# Designing an antibody Fv against mRNA interferase

Target, mRNA interferase: MFKRGGIYSVNLAVEGEGAKEPCPCLVVSNNISNEFSPVVTIVPLSFSNMEKIYEFETFLPAPNNGLGKDAKISSHIIITIDKTKVVGERLGFLTKGLMEKVDKSLKFQLGL

Starting Fv, each chain numbered sequentially: VH: QVQLQESGPGLVKPSQTLSLTCSFSGFSLTTKYLGIGWIRQPSGKGLEWLAYIDSDDLKRYNPSLKSRLTISKDTSKNQVSLKITSVTAADTAVYFCAREIDQLPDYWGQGTLVTVSS VL: DIQMTQSTSSLSASVGDRVTITCRASQRIDEFVAWYQQKPGKAVKLLIYYASKLESGVPSRFSGSGSGTDYTLTISSLQQEDFATYFCQQNYDSPLTFGQGTKLEIK

Predicted structure:
Amino acid sequence: MFKRGGIYSVNLAVEGEGAKEPCPCLVVSNNISNEFSPVVTIVPLSFSNMEKIYEFETFLPAPNNGLGKDAKISSHIIITIDKTKVVGERLGFLTKGLMEKVDKSLKFQLGL
Amino acid sequence: QVQLQESGPGLVKPSQTLSLTCSFSGFSLTTKYLGIGWIRQPSGKGLEWLAYIDSDDLKRYNPSLKSRLTISKDTSKNQVSLKITSVTAADTAVYFCAREIDQLPDYWGQGTLVTVSS
Amino acid sequence: DIQMTQSTSSLSASVGDRVTITCRASQRIDEFVAWYQQKPGKAVKLLIYYASKLESGVPSRFSGSGSGTDYTLTISSLQQEDFATYFCQQNYDSPLTFGQGTKLEIK
Repeated sequence: MFKRGGIYSVNLAVEGEGAKEPCPCLVVSNNISNEFSPVVTIVPLSFSNMEKIYEFETFLPAPNNGLGKDAKISSHIIITIDKTKVVGERLGFLTKGLMEKVDKSLKFQLGL
Repeated sequence: QVQLQESGPGLVKPSQTLSLTCSFSGFSLTTKYLGIGWIRQPSGKGLEWLAYIDSDDLKRYNPSLKSRLTISKDTSKNQVSLKITSVTAADTAVYFCAREIDQLPDYWGQGTLVTVSS
Repeated sequence: DIQMTQSTSSLSASVGDRVTITCRASQRIDEFVAWYQQKPGKAVKLLIYYASKLESGVPSRFSGSGSGTDYTLTISSLQQEDFATYFCQQNYDSPLTFGQGTKLEIK
């Protein structure tokens, strides 16, 4: 069951590209869609350039993220994927407070 | 090493404003993922979270007390202040400040007792 | 607000015992549970976060488990320094809320 605020491993490889490791991604689609749709909307996590957090990014501290290291959430990269692209079990969750920060970044990116 | 220390007036008269200061070391509120929360414990009772402020000046308050609470920070002094207006005997408690990472209080001060009495 | 309930207010045990303390949330909180140790006159100490992750410097005899609404703290072999009050706390949503506490007393 996909949940908004869950972190999942997603195979983002395009057909014809070489082998790629699955990427951790945050589910941002609403839970009605997450339950009933064949697709889910995600934003990827990044582990580089951690010293600079842009307004369309959210810092995700290590203690609660299920990944064991600090990350940032790239709310400017919004992707809708087939659920079959998700591999393995849920890696972690965001607290409601962190999701509110992600919501601000999404609104900023989308001009809302 | 991370350390936090509360300071307060000890005794406050009813209807006055209670002012508390958290002084901390071993980290700074310039770090984006860190904040300071306030928690209180009346004698023989459980813990009640009051308020939070982070490096981005995002503030959160316990809704049951929100109209009476004001949290602020002085980043250059490594201090966070909490004010509680219109105090009553129900505000008598040990007051703790704590560092919070993503709503997780990981390091706490030893607490300061505040008594509200005539 | 999310209510956290510790049904046992006090518990008597001996050094070497295995002790389990339980906590129930009023809704699903997706494993955002922390456990704290409180001794009189001392700073509160974080033991466990994210239901089962051990805080750095905490002895491995402490462990946490649970999911959904039901969570536990276990001390596998009780030591003399473990006699204290233990609180669960949800950190899923604001306001942060704590269980009432379970006082662990020497038998």

All structures and binding effects here are model predictions, not experimental findings.

## Heavy D102I, light Y49H

Problem: Heavy D102 hydrogen-bonds to target N64 and T95 and touches L98; light Y49 touches target P63. What is the likely effect of these substitutions?

Solution: Likely a loss in binding, so the starting design remains the current lead. No reliable pose emerges, but isoleucine's inability to form side-chain hydrogen bonds may contribute.

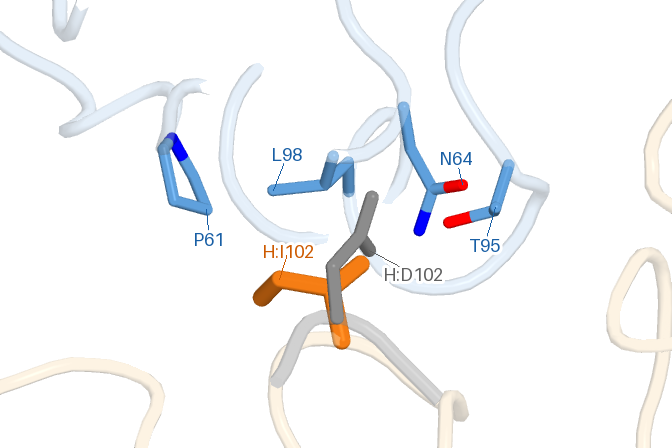
Heavy D102I, old side chain gray and new orange, with target N64, T95 and L98 in blue. In every panel, a dashed line is a polar contact in that particular model; the discussion ignores those that don't recur across predictions.

## Heavy L58Y, R60H

Problem: Heavy L58 has no stable contact, while heavy R60 forms a salt bridge with target E100. Is this variant predicted to bind more strongly?

Solution: No, it appears weaker, and its placement is uncertain. Histidine, shorter and mostly neutral, probably cannot maintain the bridge.

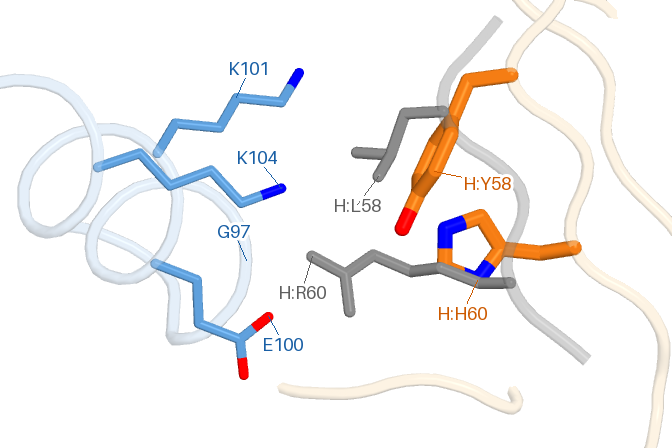
Heavy L58Y and R60H near target E100 and K101.

## Heavy D102Y, light F32W, Y49F

Problem: Heavy D102 bonds to target N64 and T95, light F32 contacts target N64 and F93 through T95, and light Y49 meets target P63. Does this variant improve on the current lead?

Solution: No, it is a large predicted step backward, without a dependable pose. The two bulkier side chains may crowd the site.

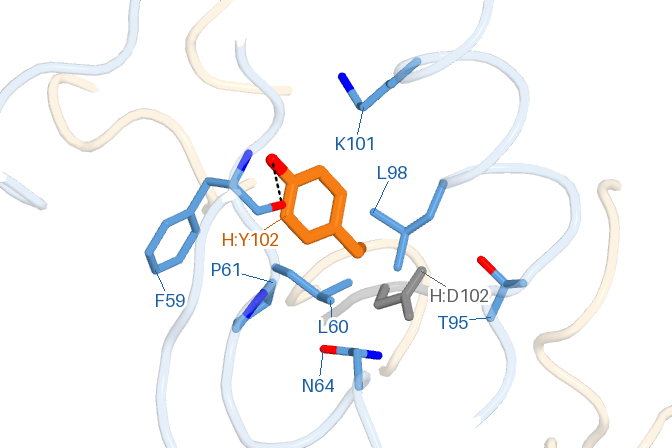
Heavy D102Y among target P61, N64, T95 and L98.

## Light F32N

Problem: Light F32 lies against target N64, F93, L94 and T95. Up, down or flat: how does asparagine affect predicted binding?

Solution: Down. Its contacts are unresolved, but losing the ring probably costs packing that nothing in this variant replaces.

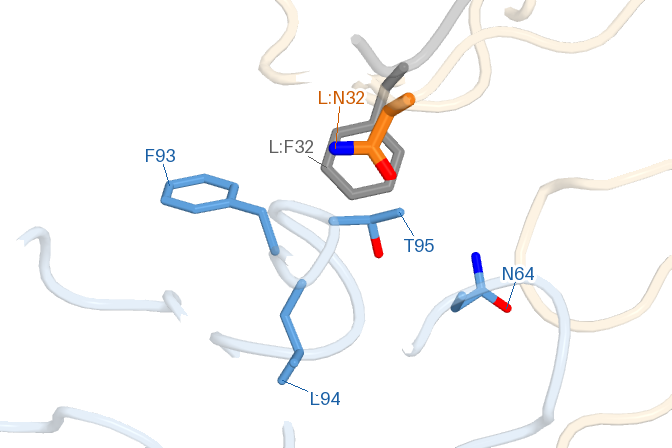
Light F32N beside target N64, F93, L94 and T95.

## Light E55Q

Problem: Light E55 makes no lasting target contact. Verdict on glutamine?

Solution: Predicted to be beneficial, so this becomes the current lead. Light Q55 makes none either; contacts do not explain the gain.

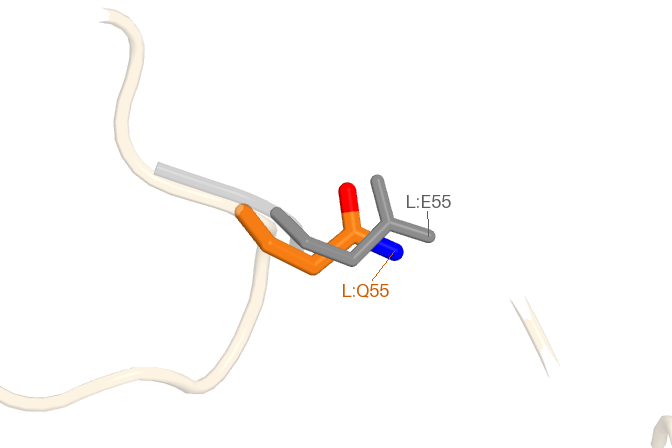
Light E55Q, with no target residue close enough to draw.

## Light D30E, Y92R, S94T

Problem: Light D30 touches target F93, light Y92 packs against target K96 and bonds to its backbone, and light S94 has no stable contact. What is the likely effect?

Solution: Likely a gain, and all three carry forward. Light E30 adds a salt bridge to target R90, plausibly through its longer reach. Light R92 keeps only the backbone bond, and light T94 stays unengaged. Heavy Q103 gains a bond to target G97's backbone.

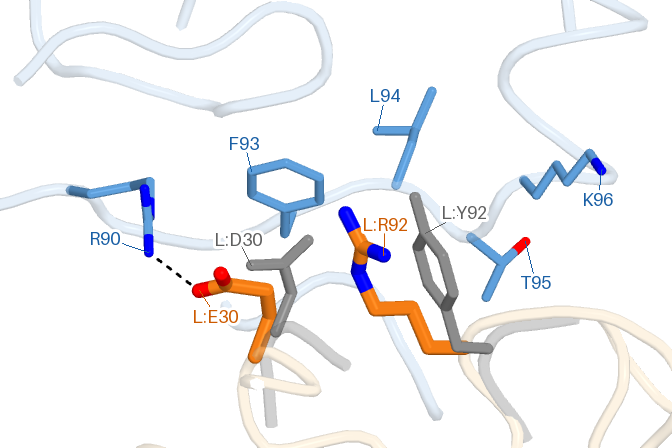
Light D30E and Y92R near target R90, F93 and K96.

## Heavy R60A, D102S, light F32M

Problem: Heavy R60 pairs with target E100; heavy D102 and light F32 both contact target N64 and T95. Is this variant predicted to bind more strongly?

Solution: No, it appears weaker. Alanine loses the salt bridge, serine loses the side-chain hydrogen bonds, and methionine misses target N64. Any of these could contribute.

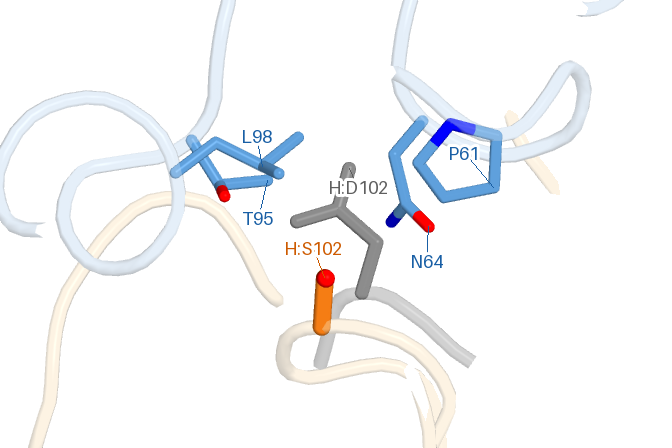
Heavy D102S beside target N64, T95 and L98.

## Light F32N, R92L

Problem: Light F32 covers target N64 and F93 through T95; light R92 bonds to target K96 backbone to backbone. Is this variant an improvement?

Solution: Yes, a predicted improvement, and both carry forward. Light N32 hydrogen-bonds to target F93's backbone, while light L92 keeps its backbone bond and packs against target F93 and K96. Since F32N alone lost earlier, leucine may supply packing that asparagine lacks, though other positions have also changed.

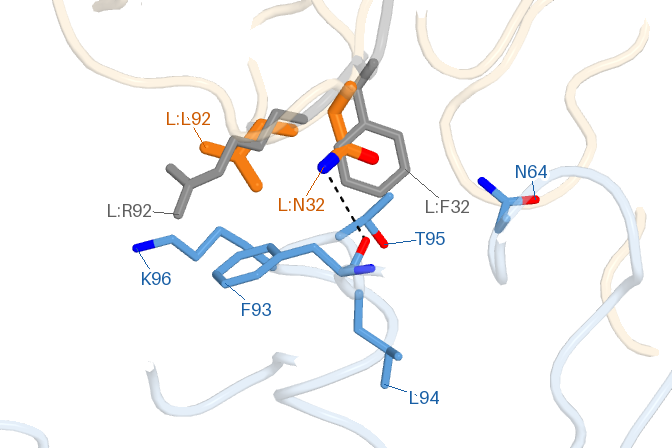
Light F32N and R92L around target F93 and K96.

## Heavy D102F, light N32F, Y50F, D93Y

Problem: Heavy D102 bonds to target T95, light N32 and Y50 bond to target F93's backbone, and light D93 touches target K96. Does predicted binding go up, down or stay flat?

Solution: Sharply down, with no trustworthy pose. Phenylalanine cannot make those three hydrogen bonds, a plausible cause.

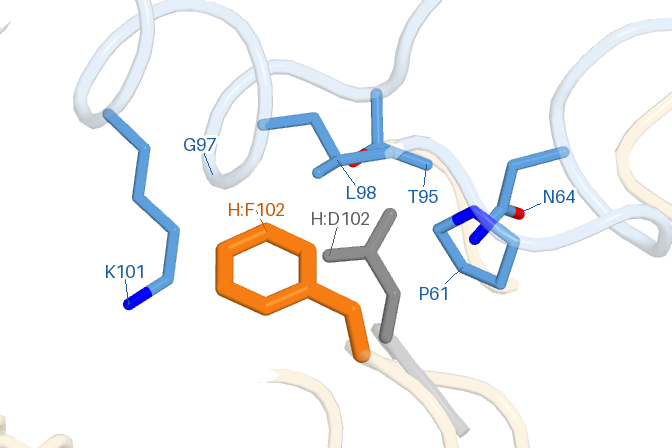
Heavy D102F near target N64, T95 and L98.

## Heavy I101V, D102N, light E30D, L92Y

Problem: Heavy I101 rests on target P61 and P63, and heavy D102 bonds to target N64 and T95. Light E30 pairs with target R90, and light L92 contacts target F93 and K96. Verdict?

Solution: Predicted to be strongly detrimental. The pose is unresolved; shortening heavy 101 and light 30 may loosen their contacts.

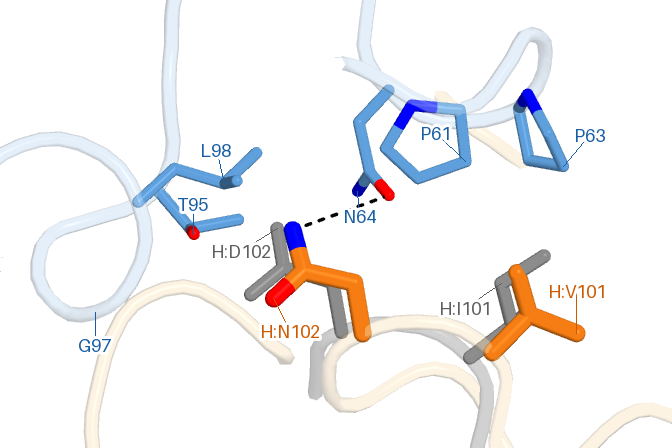
Heavy I101V and D102N beside target P61, P63 and N64.

## Heavy R60K, D102R, light Y49I

Problem: Heavy R60 pairs with target E100, heavy D102 bonds to target N64 and T95, and light Y49 touches target P63. What is the likely effect?

Solution: Likely a large loss, without a reliable placement. Arginine may be too long for heavy 102, though its effect is not isolated.

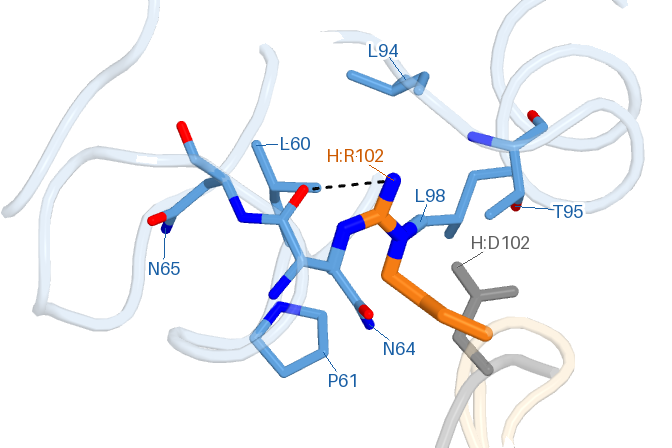
Heavy D102R among target N64, T95 and L98.

## Heavy I36V, L58I, D102N, light P95L

Problem: Of these, only heavy D102 consistently touches the target, at N64, T95 and L98. Is this variant predicted to bind more strongly?

Solution: Yes, it appears stronger, and all four join the current lead. Heavy N102 keeps those partners and adds hydrogen bonds to the target's P63 and N64 backbone, probably because its amide can donate where aspartate only accepts. The other substitutions may contribute, and D102N also appeared in a much weaker variant.

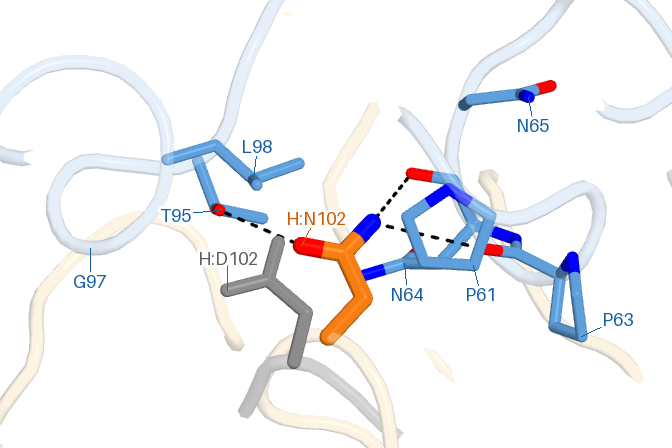
Heavy D102N beside target P63, N64 and T95.

## Heavy Q103R, L104T, light Y50N

Problem: Heavy Q103 contacts target T95 and G97, heavy L104 meets target N64, and light Y50 spans target G66, G92 and F93. Does this variant improve on the current lead?

Solution: No, it is a large predicted setback with no settled pose. Shrinking heavy 104 and light 50 may remove useful packing.

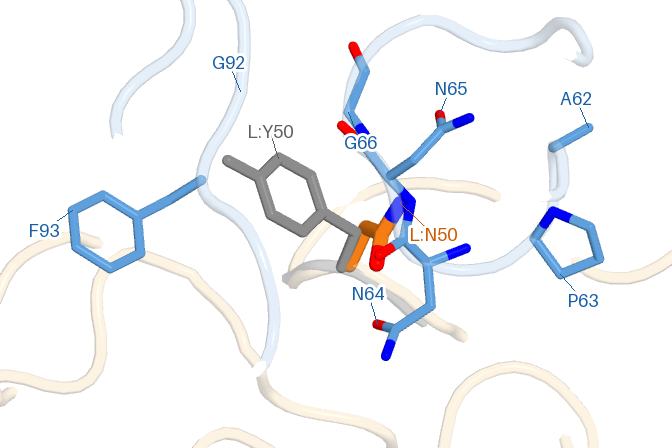
Light Y50N, overlaid on the earlier pose, near target G66, G92 and F93.

## Heavy R60Y, N102D, light E30D, L92Y

Problem: Heavy R60 and light E30 pair with target E100 and R90, respectively. Heavy N102 bonds to target P63, N64 and T95, and light L92 touches target F93. Up, down or flat?

Solution: Far down in predicted binding. New contacts are uncertain, but losing a positive charge and a hydrogen-bond donor could both matter.

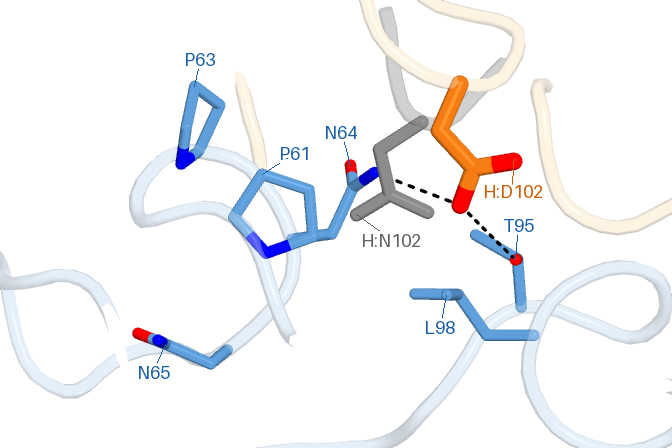
Heavy N102D near target P63, N64 and T95.

## Heavy N102F, light K53N, N91E

Problem: Heavy N102 and light N91 both hydrogen-bond to target N64; light K53 grazes target G66. Verdict?

Solution: Strongly detrimental in the model. Heavy F102 packs against target P61, N64, L98 and K101, while light N53 and E91 only brush the target. Added packing seemingly cannot replace the lost side-chain hydrogen bonds.

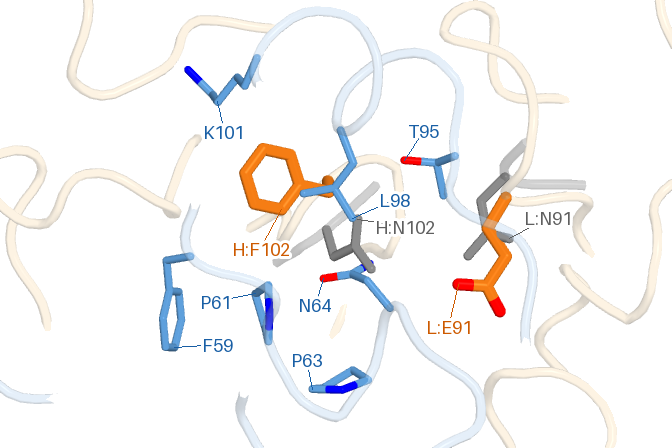
Heavy N102F and light N91E around target P63, N64, T95 and L98.

## Light E30D, N91Y

Problem: Light E30 pairs with target R90, and light N91 bonds to target N64. What is the likely effect?

Solution: Likely a loss. Light D30 keeps the bridge, but light Y91 trades its bond for packing against target T95, and heavy N102 loses two bonds to the target backbone. Tyrosine is the likelier cause.

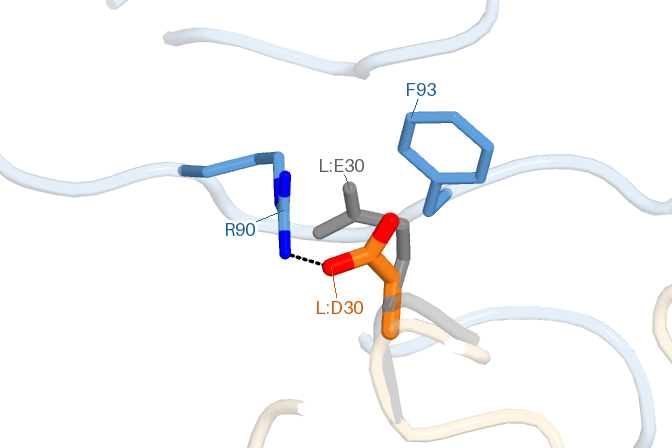
Light E30D beside target R90 and F93.

## Heavy R60Y, Q103L, light N32T, T94R

Problem: Heavy R60 pairs with target E100. Heavy Q103 and light N32 bond to target G97 and F93, respectively, and light T94 now touches target K96. Is stronger binding predicted?

Solution: No, it appears far weaker. All four interactions disappear, as does light D93's salt bridge to target K96, probably a cumulative loss.

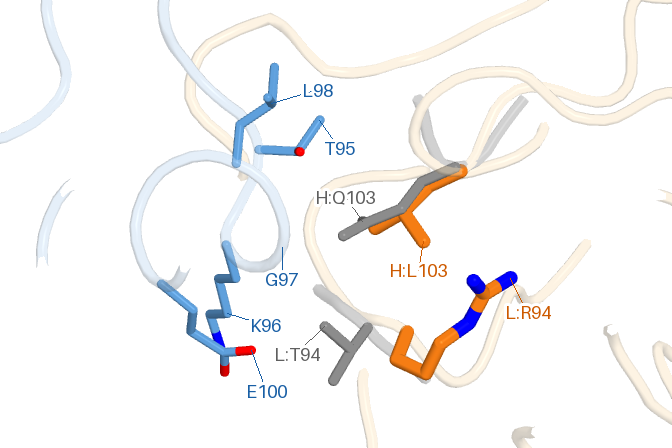
Heavy Q103L and light T94R near target T95, K96 and G97.

## Light E30D, E31D, N32R, L92Y

Problem: Light E30 and E31 pair with target R90; light N32 and L92 contact target F93. Is this variant an improvement?

Solution: No, it is a large predicted step backward. Light D31 keeps its bridge and light R32 bonds to target L94's backbone. These apparently cannot offset light D30 losing its bridge and light Y92 its backbone bond to target K96.

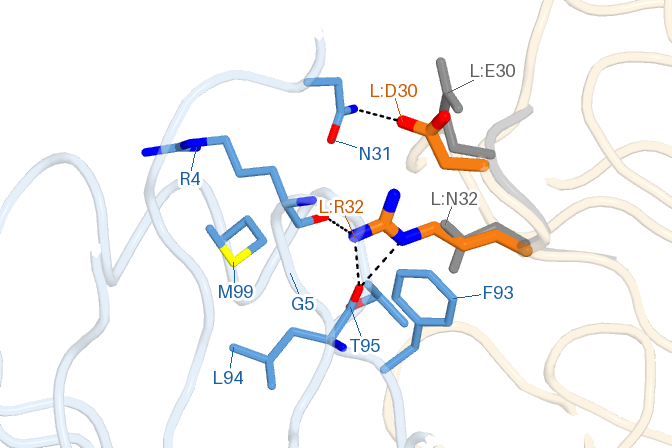
Light N32R and E30D near target F93 and L94, with the old binder overlaid on the new pose.

## The final design

The best design combines heavy I36V, L58I and D102N with light D30E, F32N, E55Q, Y92L, S94T and P95L. It is predicted to bind far better than the start, with a confidently modelled interface.

Final sequence: VH: QVQLQESGPGLVKPSQTLSLTCSFSGFSLTTKYLGVGWIRQPSGKGLEWLAYIDSDDIKRYNPSLKSRLTISKDTSKNQVSLKITSVTAADTAVYFCAREINQLPDYWGQGTLVTVSS VL: DIQMTQSTSSLSASVGDRVTITCRASQRIEENVAWYQQKPGKAVKLLIYYASKLQSGVPSRFSGSGSGTDYTLTISSLQQEDFATYFCQQNLDTLLTFGQGTKLEIK

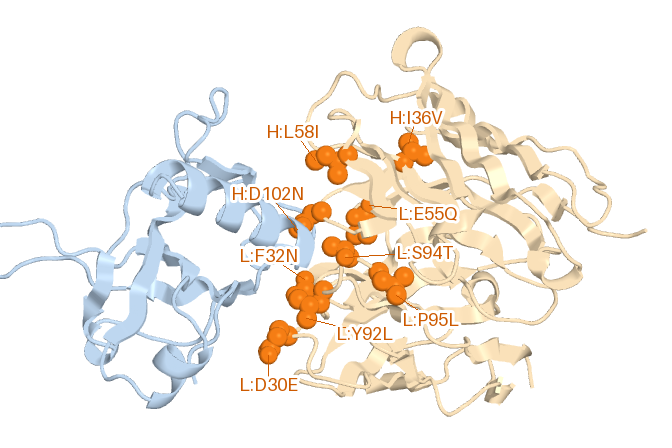
The final complex, target pale blue and binder pale orange, with substituted side chains as orange spheres.

## What this target wants

The predictions favor amides that hydrogen-bond to the target's loops and exposed backbone: heavy N102 to target P63, N64 and T95, light N91 to target N64, and heavy Q103 to target G97. At target F93, light N32 is favored alongside hydrophobic light L92.

Around these bonds, they favor complementary charges: heavy R60 for target E100, light E30 and E31 for target R90, and light D93 for target K96. Heavy I101 and light Y49 offer nonpolar surface to the target's prolines, while light Y50 both packs and bonds.

They disfavor bulky or nonpolar residues at heavy 102, replacing heavy R60, and trading hydrogen bonds for aromatic packing. Most of these preferences are inferred from substitutions made together.